Engineer: How does a nanobody cover exposed nonpolar side chains without stranding the acidic groups beside them? That is the problem at this site on UPF0237 protein CME06_16130, from the FCB group.

Target: MSHRVIITALGRNAPGIASGVTGALADVGADILDMSQTLLGDFFTMIIVADLSTATIDFGMVQEHLADRGVELGVRIVAQHEDVFRYMHRI

Starting nanobody: QVKLEESGGGLVQAGGSLRLSCAASGRTSSIRSEGWFRQTPGKERELVAAIIFRGGVTHYADSVKGRFTISRDNAKSTVYLQMNSLKPEDTAVYYCAAYDSYYREKYWGPGTQVTVSS

Structure prediction before any mutation:
């Protein structure tokens, strides 16, 4: 439970974004459990559930790496712990 | 399928230096990062430094920034941890670790002892 994170990516669509986002997770040793992507007009949207128990770096460093890769890819990539994500979206 | 072996540990006086090596062998082509962790008795392993092979990007724990440097020799599949200005607080067993996302397997070395005397 505490090792699961939700990664969201949003930005203008361009070739190679999906592979770039998943590659960034592979770079840090994150285990992708599920993912979904959608194109909404000219925008790329993607949600990934990943397990960080396998990661070679800690969560804060994962967030930093993903943010840096997001700049390179032209999308905003944000990681949140699953528990925090569920709490923030409860009604 | 991947074997990690640490070397370079030992006894050193405070203020001294050591260089640790983590040699990887076997099916290493899918490994994209390696980390150094350390553990003292009764505590969990803590991350010390990590290198992401793509771009050579490095990360450090706050307690070692400016004193430790992680690097990689791609040709030898070996990652190094240069430890300078060592303190007694750095005394621990140091482990290297890697994750292969293609085979979904995490690898640890057996560890190397670093002891810093005052």
């Amino acid at each position: 439970m505490s090792h699961r994170v939700i990664i969201t990516a949003l930005g203008r669509n361009a070739p190679g974004i999906a592979s770039g986002v998943t590659g960034a997770l592979a770079d840090v040793g994150a285990d992708i459990l599920d993912m979904s992507q959608t194109l909404l007009g000219d925008f790329f949207t993607m949600i990934i559930v990943a397990d960080l128990s396998t990661a070679t770096i800690d969560f804060g460093m994962v967030q930093e790496h993903l943010a840096d890769r997001g700049v390179e890819l032209g999308v905003r990539i944000v990681a949140q712990h699953e528990d925090v994500f569920r709490y923030m979206h409860r009604i | 399928q991947v074997k990690l072996e640490e070397s370079g540990g030992g006894l050193v006086q405070a203020g001294g230096s050591l260089r640790l090596s983590c040699a990887a062998s076997g099916r290493t082509s899918s490994i994209r990062s390696e980390g150094w962790f350390r553990q003292t008795p009764g505590k969990e392993r803590e991350l010390v430094a990590a290198i992401i092979f793509r771009g050579g990007v490095t990360h450090y724990a706050d307690s070692v920034k400016g004193r430790f440097t992680i690097s990689r020799d791609n040709a030898k599949s070996t990652v190094y941890l240069q430890m300078n200005s060592l303190k007694p607080e750095d005394t621990a067993v140091y482990y290297c670790a890697a994750y292969d996302s293609y085979y979904r397997e995490k690898y640890w070395g057996p560890g190397t002892q670093v002891t810093v005397s005052s």

Analyst: None of these binders has been made or assayed, so structures and outcomes alike are predictions. Numbering is sequential along each chain, not by an antibody scheme. Each round mutates the parent, the best binder so far.

Engineer: Round one is p.Ile52Thr + p.Tyr99Arg. Binder Ile52 in CDR2 lies against target Asp27 and His65; binder Tyr99 in CDR3 touches target Gly29 and Thr54 and hydrogen-bonds to Asp31.

Analyst: The pair is predicted to impair binding severely, leaving no reliable pose. Lost packing at either position could be responsible.

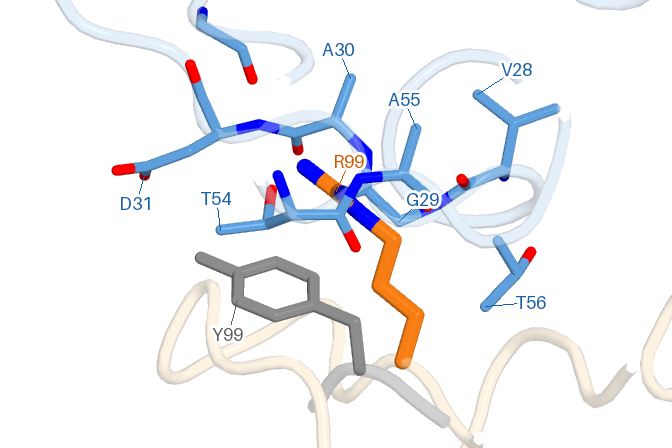
p.Tyr99Arg overlaid on the parent's pose near target Gly29, Asp31 and Thr54, with the old side chain gray, the new orange and target residues blue. The close-ups each come from a single predicted structure, whose polar contacts are dashed; the discussion ignores those that don't recur across predictions.

Engineer: What about p.Gly56Asp + p.Glu105Gln, in CDR2 and CDR3? Neither original residue steadily touches the target.

Analyst: Predicted binding improves, and both mutations enter the parent. The replacements make no lasting contact either, so contacts don't explain the gain.

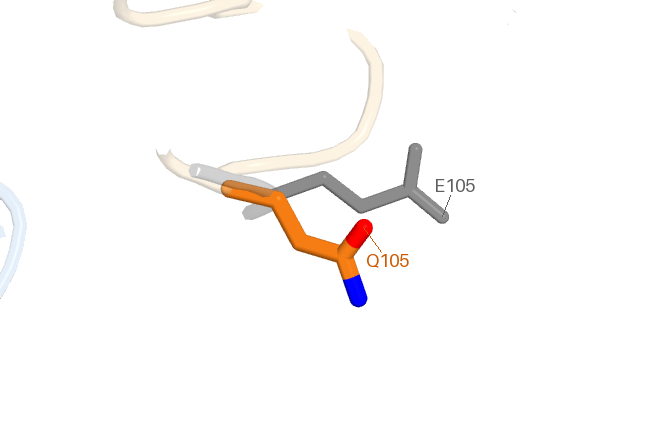
p.Glu105Gln, with no target residue close enough to draw.

Engineer: And p.Thr58Pro, another CDR2 position without steady contact?

Analyst: It is predicted to improve binding and is kept. Proline finds no partner, and binder Phe37 leaves target Thr56. Its ring may help by restricting the backbone.

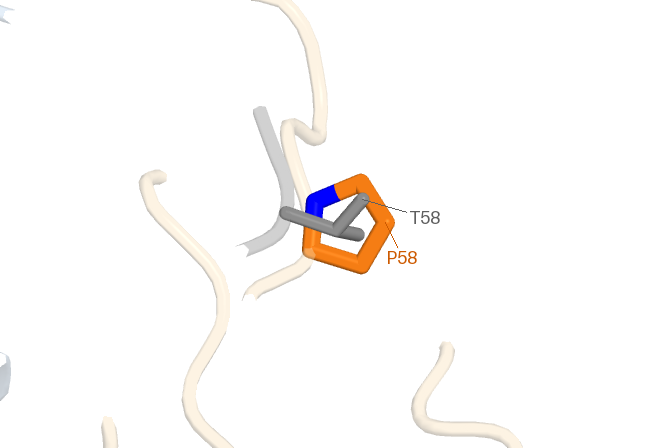
p.Thr58Pro, with no target residue within drawing range.

Engineer: Next is p.Ser33Phe + p.Ala98Asn. Binder Ser33 in CDR1 hydrogen-bonds to target Thr56 and the Asp27 backbone; binder Ala98 in CDR3 grazes that threonine.

Analyst: Modelled binding is greatly impaired, with no dependable pose. Either larger side chain might crowd target Thr56.

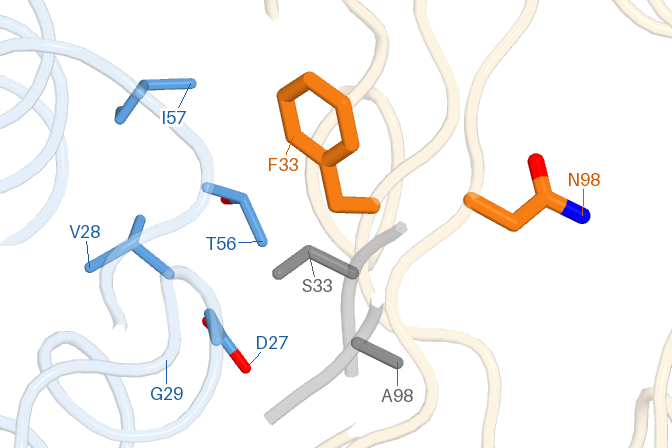
p.Ser33Phe + p.Ala98Asn near target Asp27 and Thr56.

Engineer: What of p.Ile52Pro + p.Ser101Asp? The isoleucine contacts target Asp27 and His65, and the CDR3 serine brushes target Ala26.

Analyst: These are predicted to impair binding sharply, and placement becomes uncertain. Proline may distort CDR2, or aspartate may repel the acidic surface.

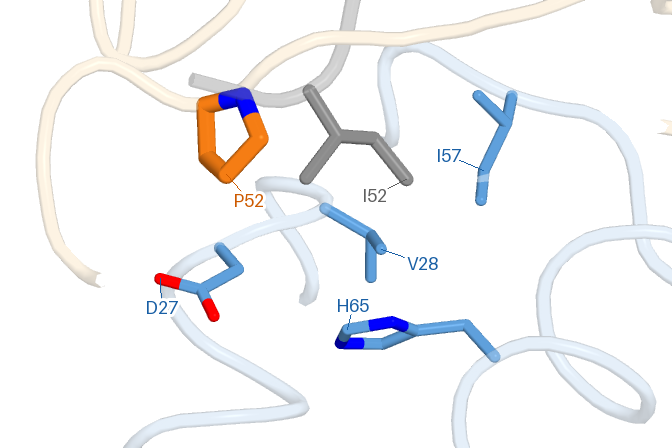
p.Ile52Pro near target Asp27 and His65.

Engineer: Round six is p.Arg32Ser + p.Arg54Val. Binder Arg32 in CDR1 salt-bridges target Asp27; binder Arg54 in CDR2 touches target Asp27 and Arg69 and salt-bridges Glu72.

Analyst: A large impairment of binding is predicted. Serine hydrogen-bonds to the target's Ala26 backbone and valine touches its Asp27, but these probably cannot replace the charge pairing.

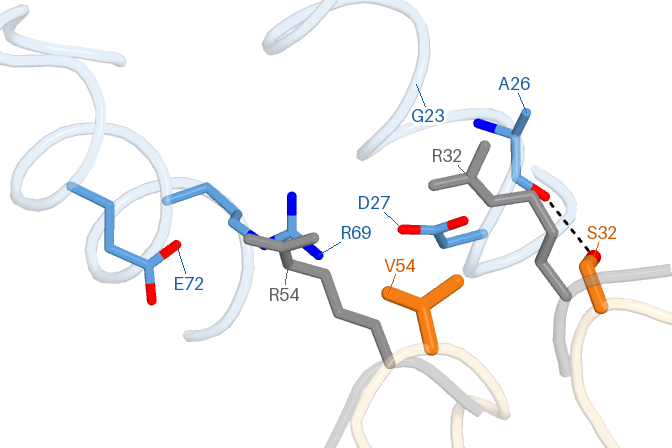
p.Arg32Ser + p.Arg54Val near target Ala26, Asp27 and Glu72.

Engineer: And p.Arg32Phe + p.Gly35Gln, both in CDR1? The arginine rests on target Ala26 and pairs with Asp27; the glycine skims target Thr56.

Analyst: They are predicted to impair binding. Phenylalanine touches target Asp27 and glutamine meets target Thr56, while binder Arg54 switches its salt bridge to that aspartate. Losing binder Arg32's charge, or binder Ser33's bond to the target backbone, may be the cost.

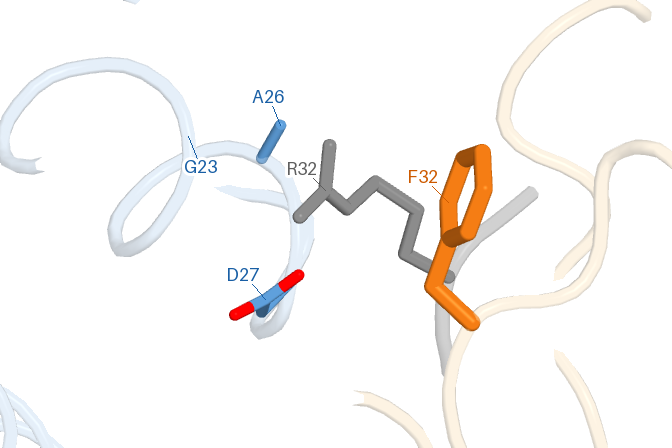
p.Arg32Phe near target Ala26 and Asp27.

Engineer: How about p.Ser33Asn alone, where serine bonds to target Asp27 and Thr56?

Analyst: Computed binding is heavily impaired. Asparagine keeps both bonds and adds packing, so its contacts don't explain this. Elsewhere, binder Arg54 loses target Glu72 and binder Tyr99 loses target Asp31, suggesting a shifted fit.

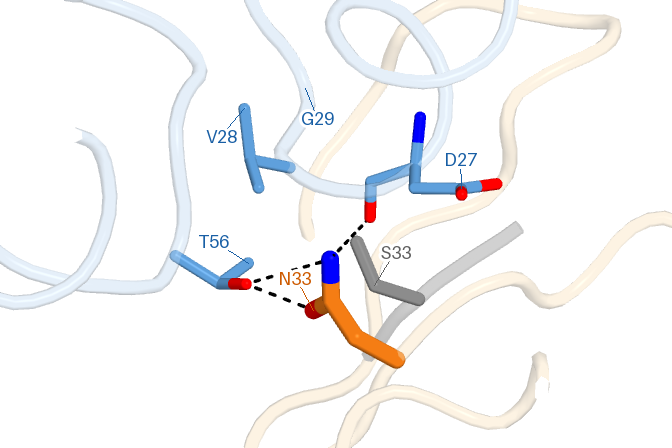
p.Ser33Asn near target Asp27 and Thr56.

Engineer: And p.Ser33Ala, at that same hydrogen-bonding serine?

Analyst: This too is predicted to impair binding greatly, with no trustworthy pose. Alanine lacks the hydroxyl, which suggests that the hydrogen bonds matter.

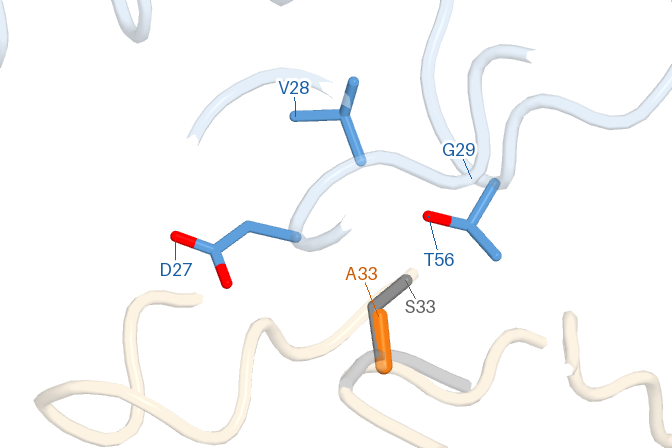
p.Ser33Ala near target Asp27 and Thr56.

Engineer: Round ten is p.Tyr99Trp + p.Ser101Ala. The tyrosine covers target Gly29, Asp31 and Thr54; the serine lightly touches target Ala26.

Analyst: Binding is far weaker in the prediction, and no clear pose emerges. The larger indole may fit poorly, though its effect isn't isolated.

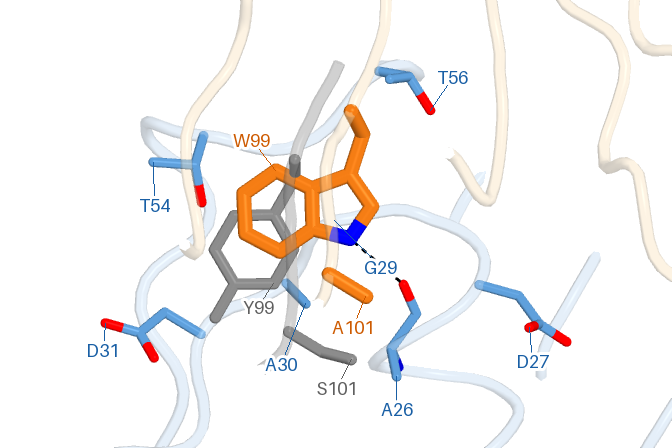
p.Tyr99Trp + p.Ser101Ala near target Ala26, Asp31 and Thr54.

Engineer: What does p.Ser33Leu do in place of the serine bridging target Asp27 and Thr56?

Analyst: It is expected to impair binding severely, leaving the pose unresolved. Leucine adds bulk without side-chain hydrogen bonding, probably a poor match for these polar partners.

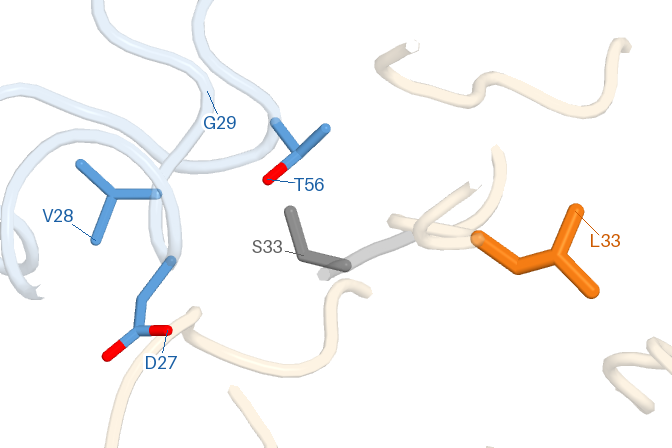
p.Ser33Leu overlaid on the parent's pose near target Asp27 and Thr56.

Engineer: Next comes p.Tyr99Phe + p.Lys106His. The tyrosine hydrogen-bonds to target Asp31; the CDR3 lysine lies on target Thr54 and bonds to the Ala55 backbone.

Analyst: Together they greatly impair predicted binding. Both replacements preserve packing but lose the hydrogen bonds, and either loss could contribute.

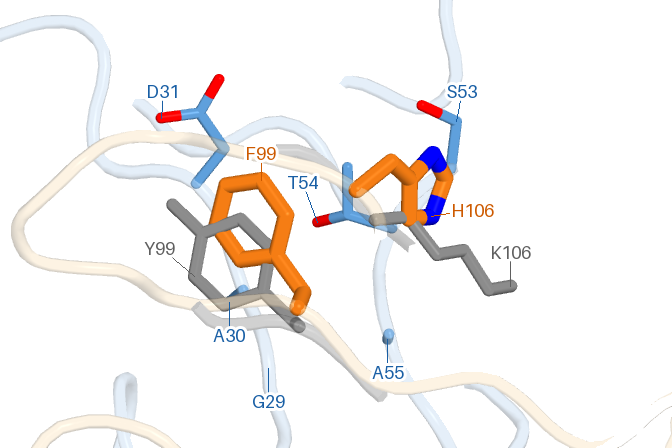
p.Tyr99Phe + p.Lys106His near target Asp31, Thr54 and Ala55.

Engineer: And p.Glu34Val + p.Tyr103Thr? The CDR1 glutamate grazes target Thr56; the CDR3 tyrosine has no steady partner.

Analyst: This pair is predicted to improve binding, giving the first new parent since round three. Contacts are essentially unchanged and offer no explanation, though removing negative charge near an acidic site might help.

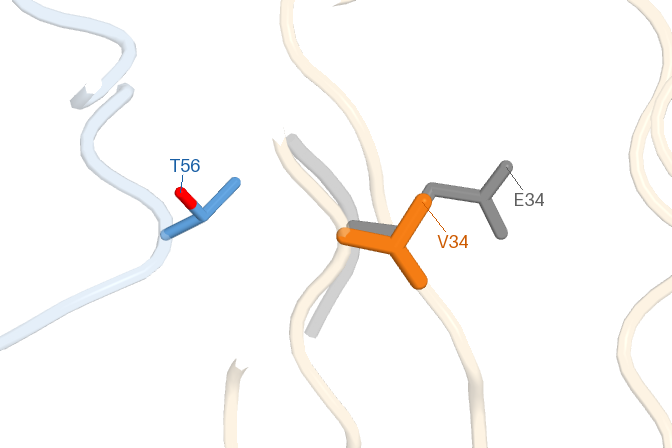
p.Glu34Val near target Thr56.

Engineer: What about p.Arg54Gln + p.Ala98Gly? The arginine reaches target Asp27, Arg69 and Glu72; the alanine brushes target Thr56.

Analyst: The prediction is impaired binding, so the parent stays. Glutamine only skims target Asp27, and glycine still grazes the threonine. Losing the salt bridge may outweigh relief from target Arg69's like charge.

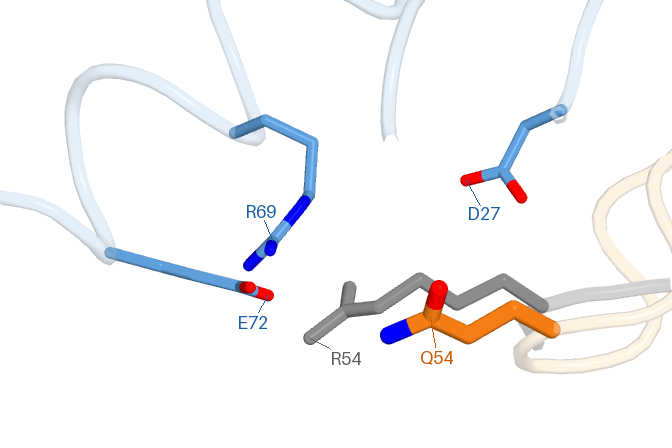
p.Arg54Gln near target Asp27, Arg69 and Glu72.

Engineer: Round fifteen is p.Ile52Val + p.Lys106Glu. The isoleucine meets target Asp27 and His65, the lysine target Thr54 and Ala55.

Analyst: They are predicted to impair binding drastically, with no credible pose. Valine shortens a packing side chain and glutamate cannot donate lysine's hydrogen bond; either might matter.

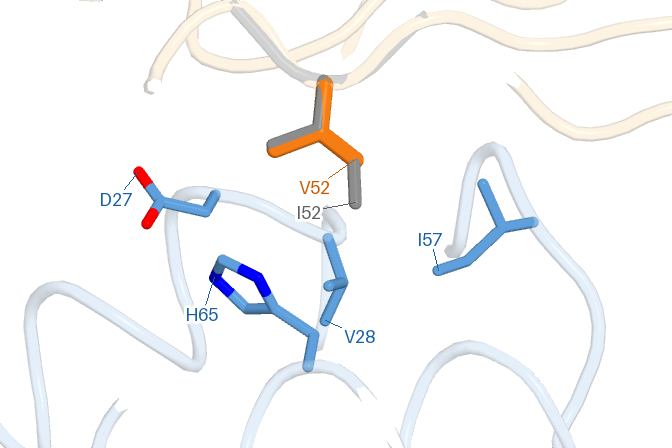
p.Ile52Val overlaid on the parent's pose near target Asp27 and His65.

Engineer: And p.Ser33Arg + p.Gly35Pro? The serine bonds to target Asp27 and Thr56, and the glycine just reaches that threonine.

Analyst: Modelled binding is badly impaired, and the pose is uncertain. Arginine may be too long, or proline may strain the backbone.

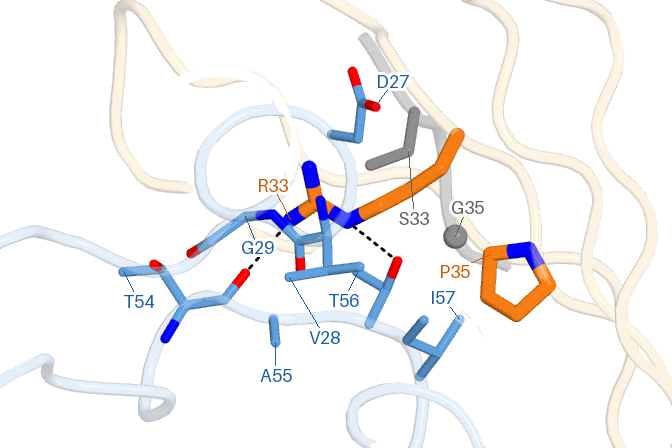
p.Ser33Arg + p.Gly35Pro near target Asp27 and Thr56.

Engineer: Now p.Ser33Asn + p.His59Phe + p.Ser101Gly. Binder Ser33 has those same bonds, binder His59 in CDR2 hydrogen-bonds to target Asp58 and touches Met61, and binder Ser101 grazes target Ala26.

Analyst: The combination is predicted to improve binding and becomes the parent. Phenylalanine spreads across target Ile57, Met61, Glu64 and His65, asparagine keeps serine's bonds, and glycine has no steady contact. Binder Tyr99 loses target Asp31, so that bond appears dispensable here. Since asparagine alone fares poorly in round eight, the broader aromatic packing is a plausible but unisolated cause.

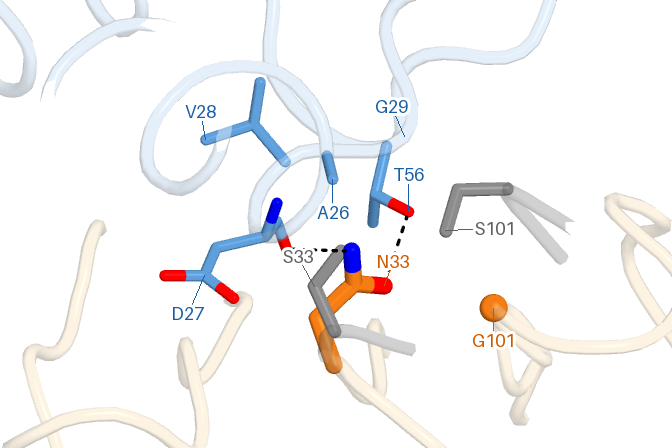
p.Ser33Asn + p.Ser101Gly near target Ala26, Asp27 and Thr56.

Engineer: What about p.Asn33Ser + p.Phe59Tyr? The asparagine bonds to target Asp27 and Thr56, and the phenylalanine covers the patch around target Met61.

Analyst: Predicted binding improves, and both are kept. Serine retains asparagine's contacts; tyrosine retains the ring's packing and hydrogen-bonds to target His65. That bond, serine's smaller size, or both may help.

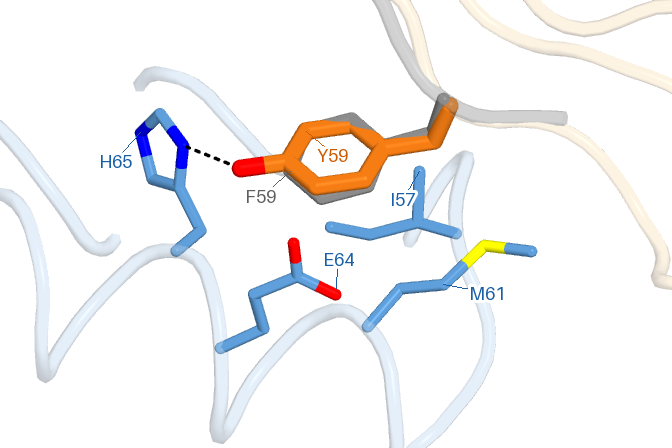
p.Phe59Tyr near target Ile57, Met61, Glu64 and His65.

Engineer: Which design is best overall?

Analyst: That last one, predicted to bind far better than the start. It carries p.Glu34Val + p.Gly56Asp + p.Thr58Pro + p.His59Tyr + p.Ser101Gly + p.Tyr103Thr + p.Glu105Gln.

Final nanobody: QVKLEESGGGLVQAGGSLRLSCAASGRTSSIRSVGWFRQTPGKERELVAAIIFRGDVPYYADSVKGRFTISRDNAKSTVYLQMNSLKPEDTAVYYCAAYDGYTRQKYWGPGTQVTVSS

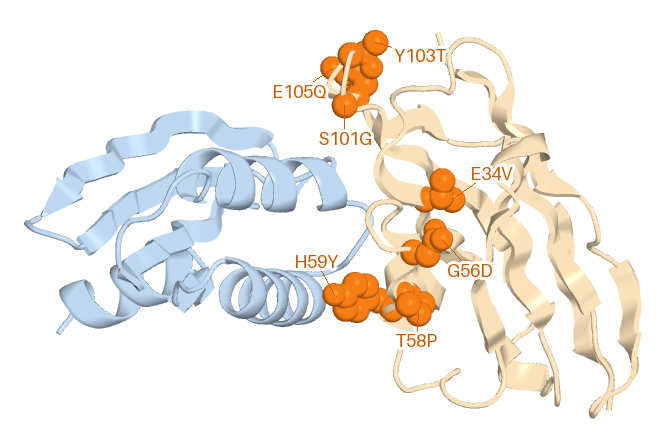
The final complex, target pale blue and binder pale orange, with side chains that differ from the start as orange spheres.

Engineer: So what does this target want from a binder?

Analyst: The predictions favor positive charge facing its acids: binder Arg32 and Arg54 against target Asp27, and binder Arg104 against target Asp31. They favor nonpolar and aromatic packing from binder Leu47, Ile52 and Tyr59 over the target's Ile57, Met61 and His65. Binder position 33 prefers a small hydrogen-bonding side chain, while binder Tyr99 and Lys106 cover target Thr54, with the lysine also bonding to the neighboring backbone. Positions with little direct contact can help too.

They disfavor nonpolar or bulky residues at binder position 33 and removal of the arginines at 32 and 54. Replacing binder Ile52, Tyr99 or Lys106 also looks risky, although that evidence, like the evidence for the arginines, comes only from paired mutations.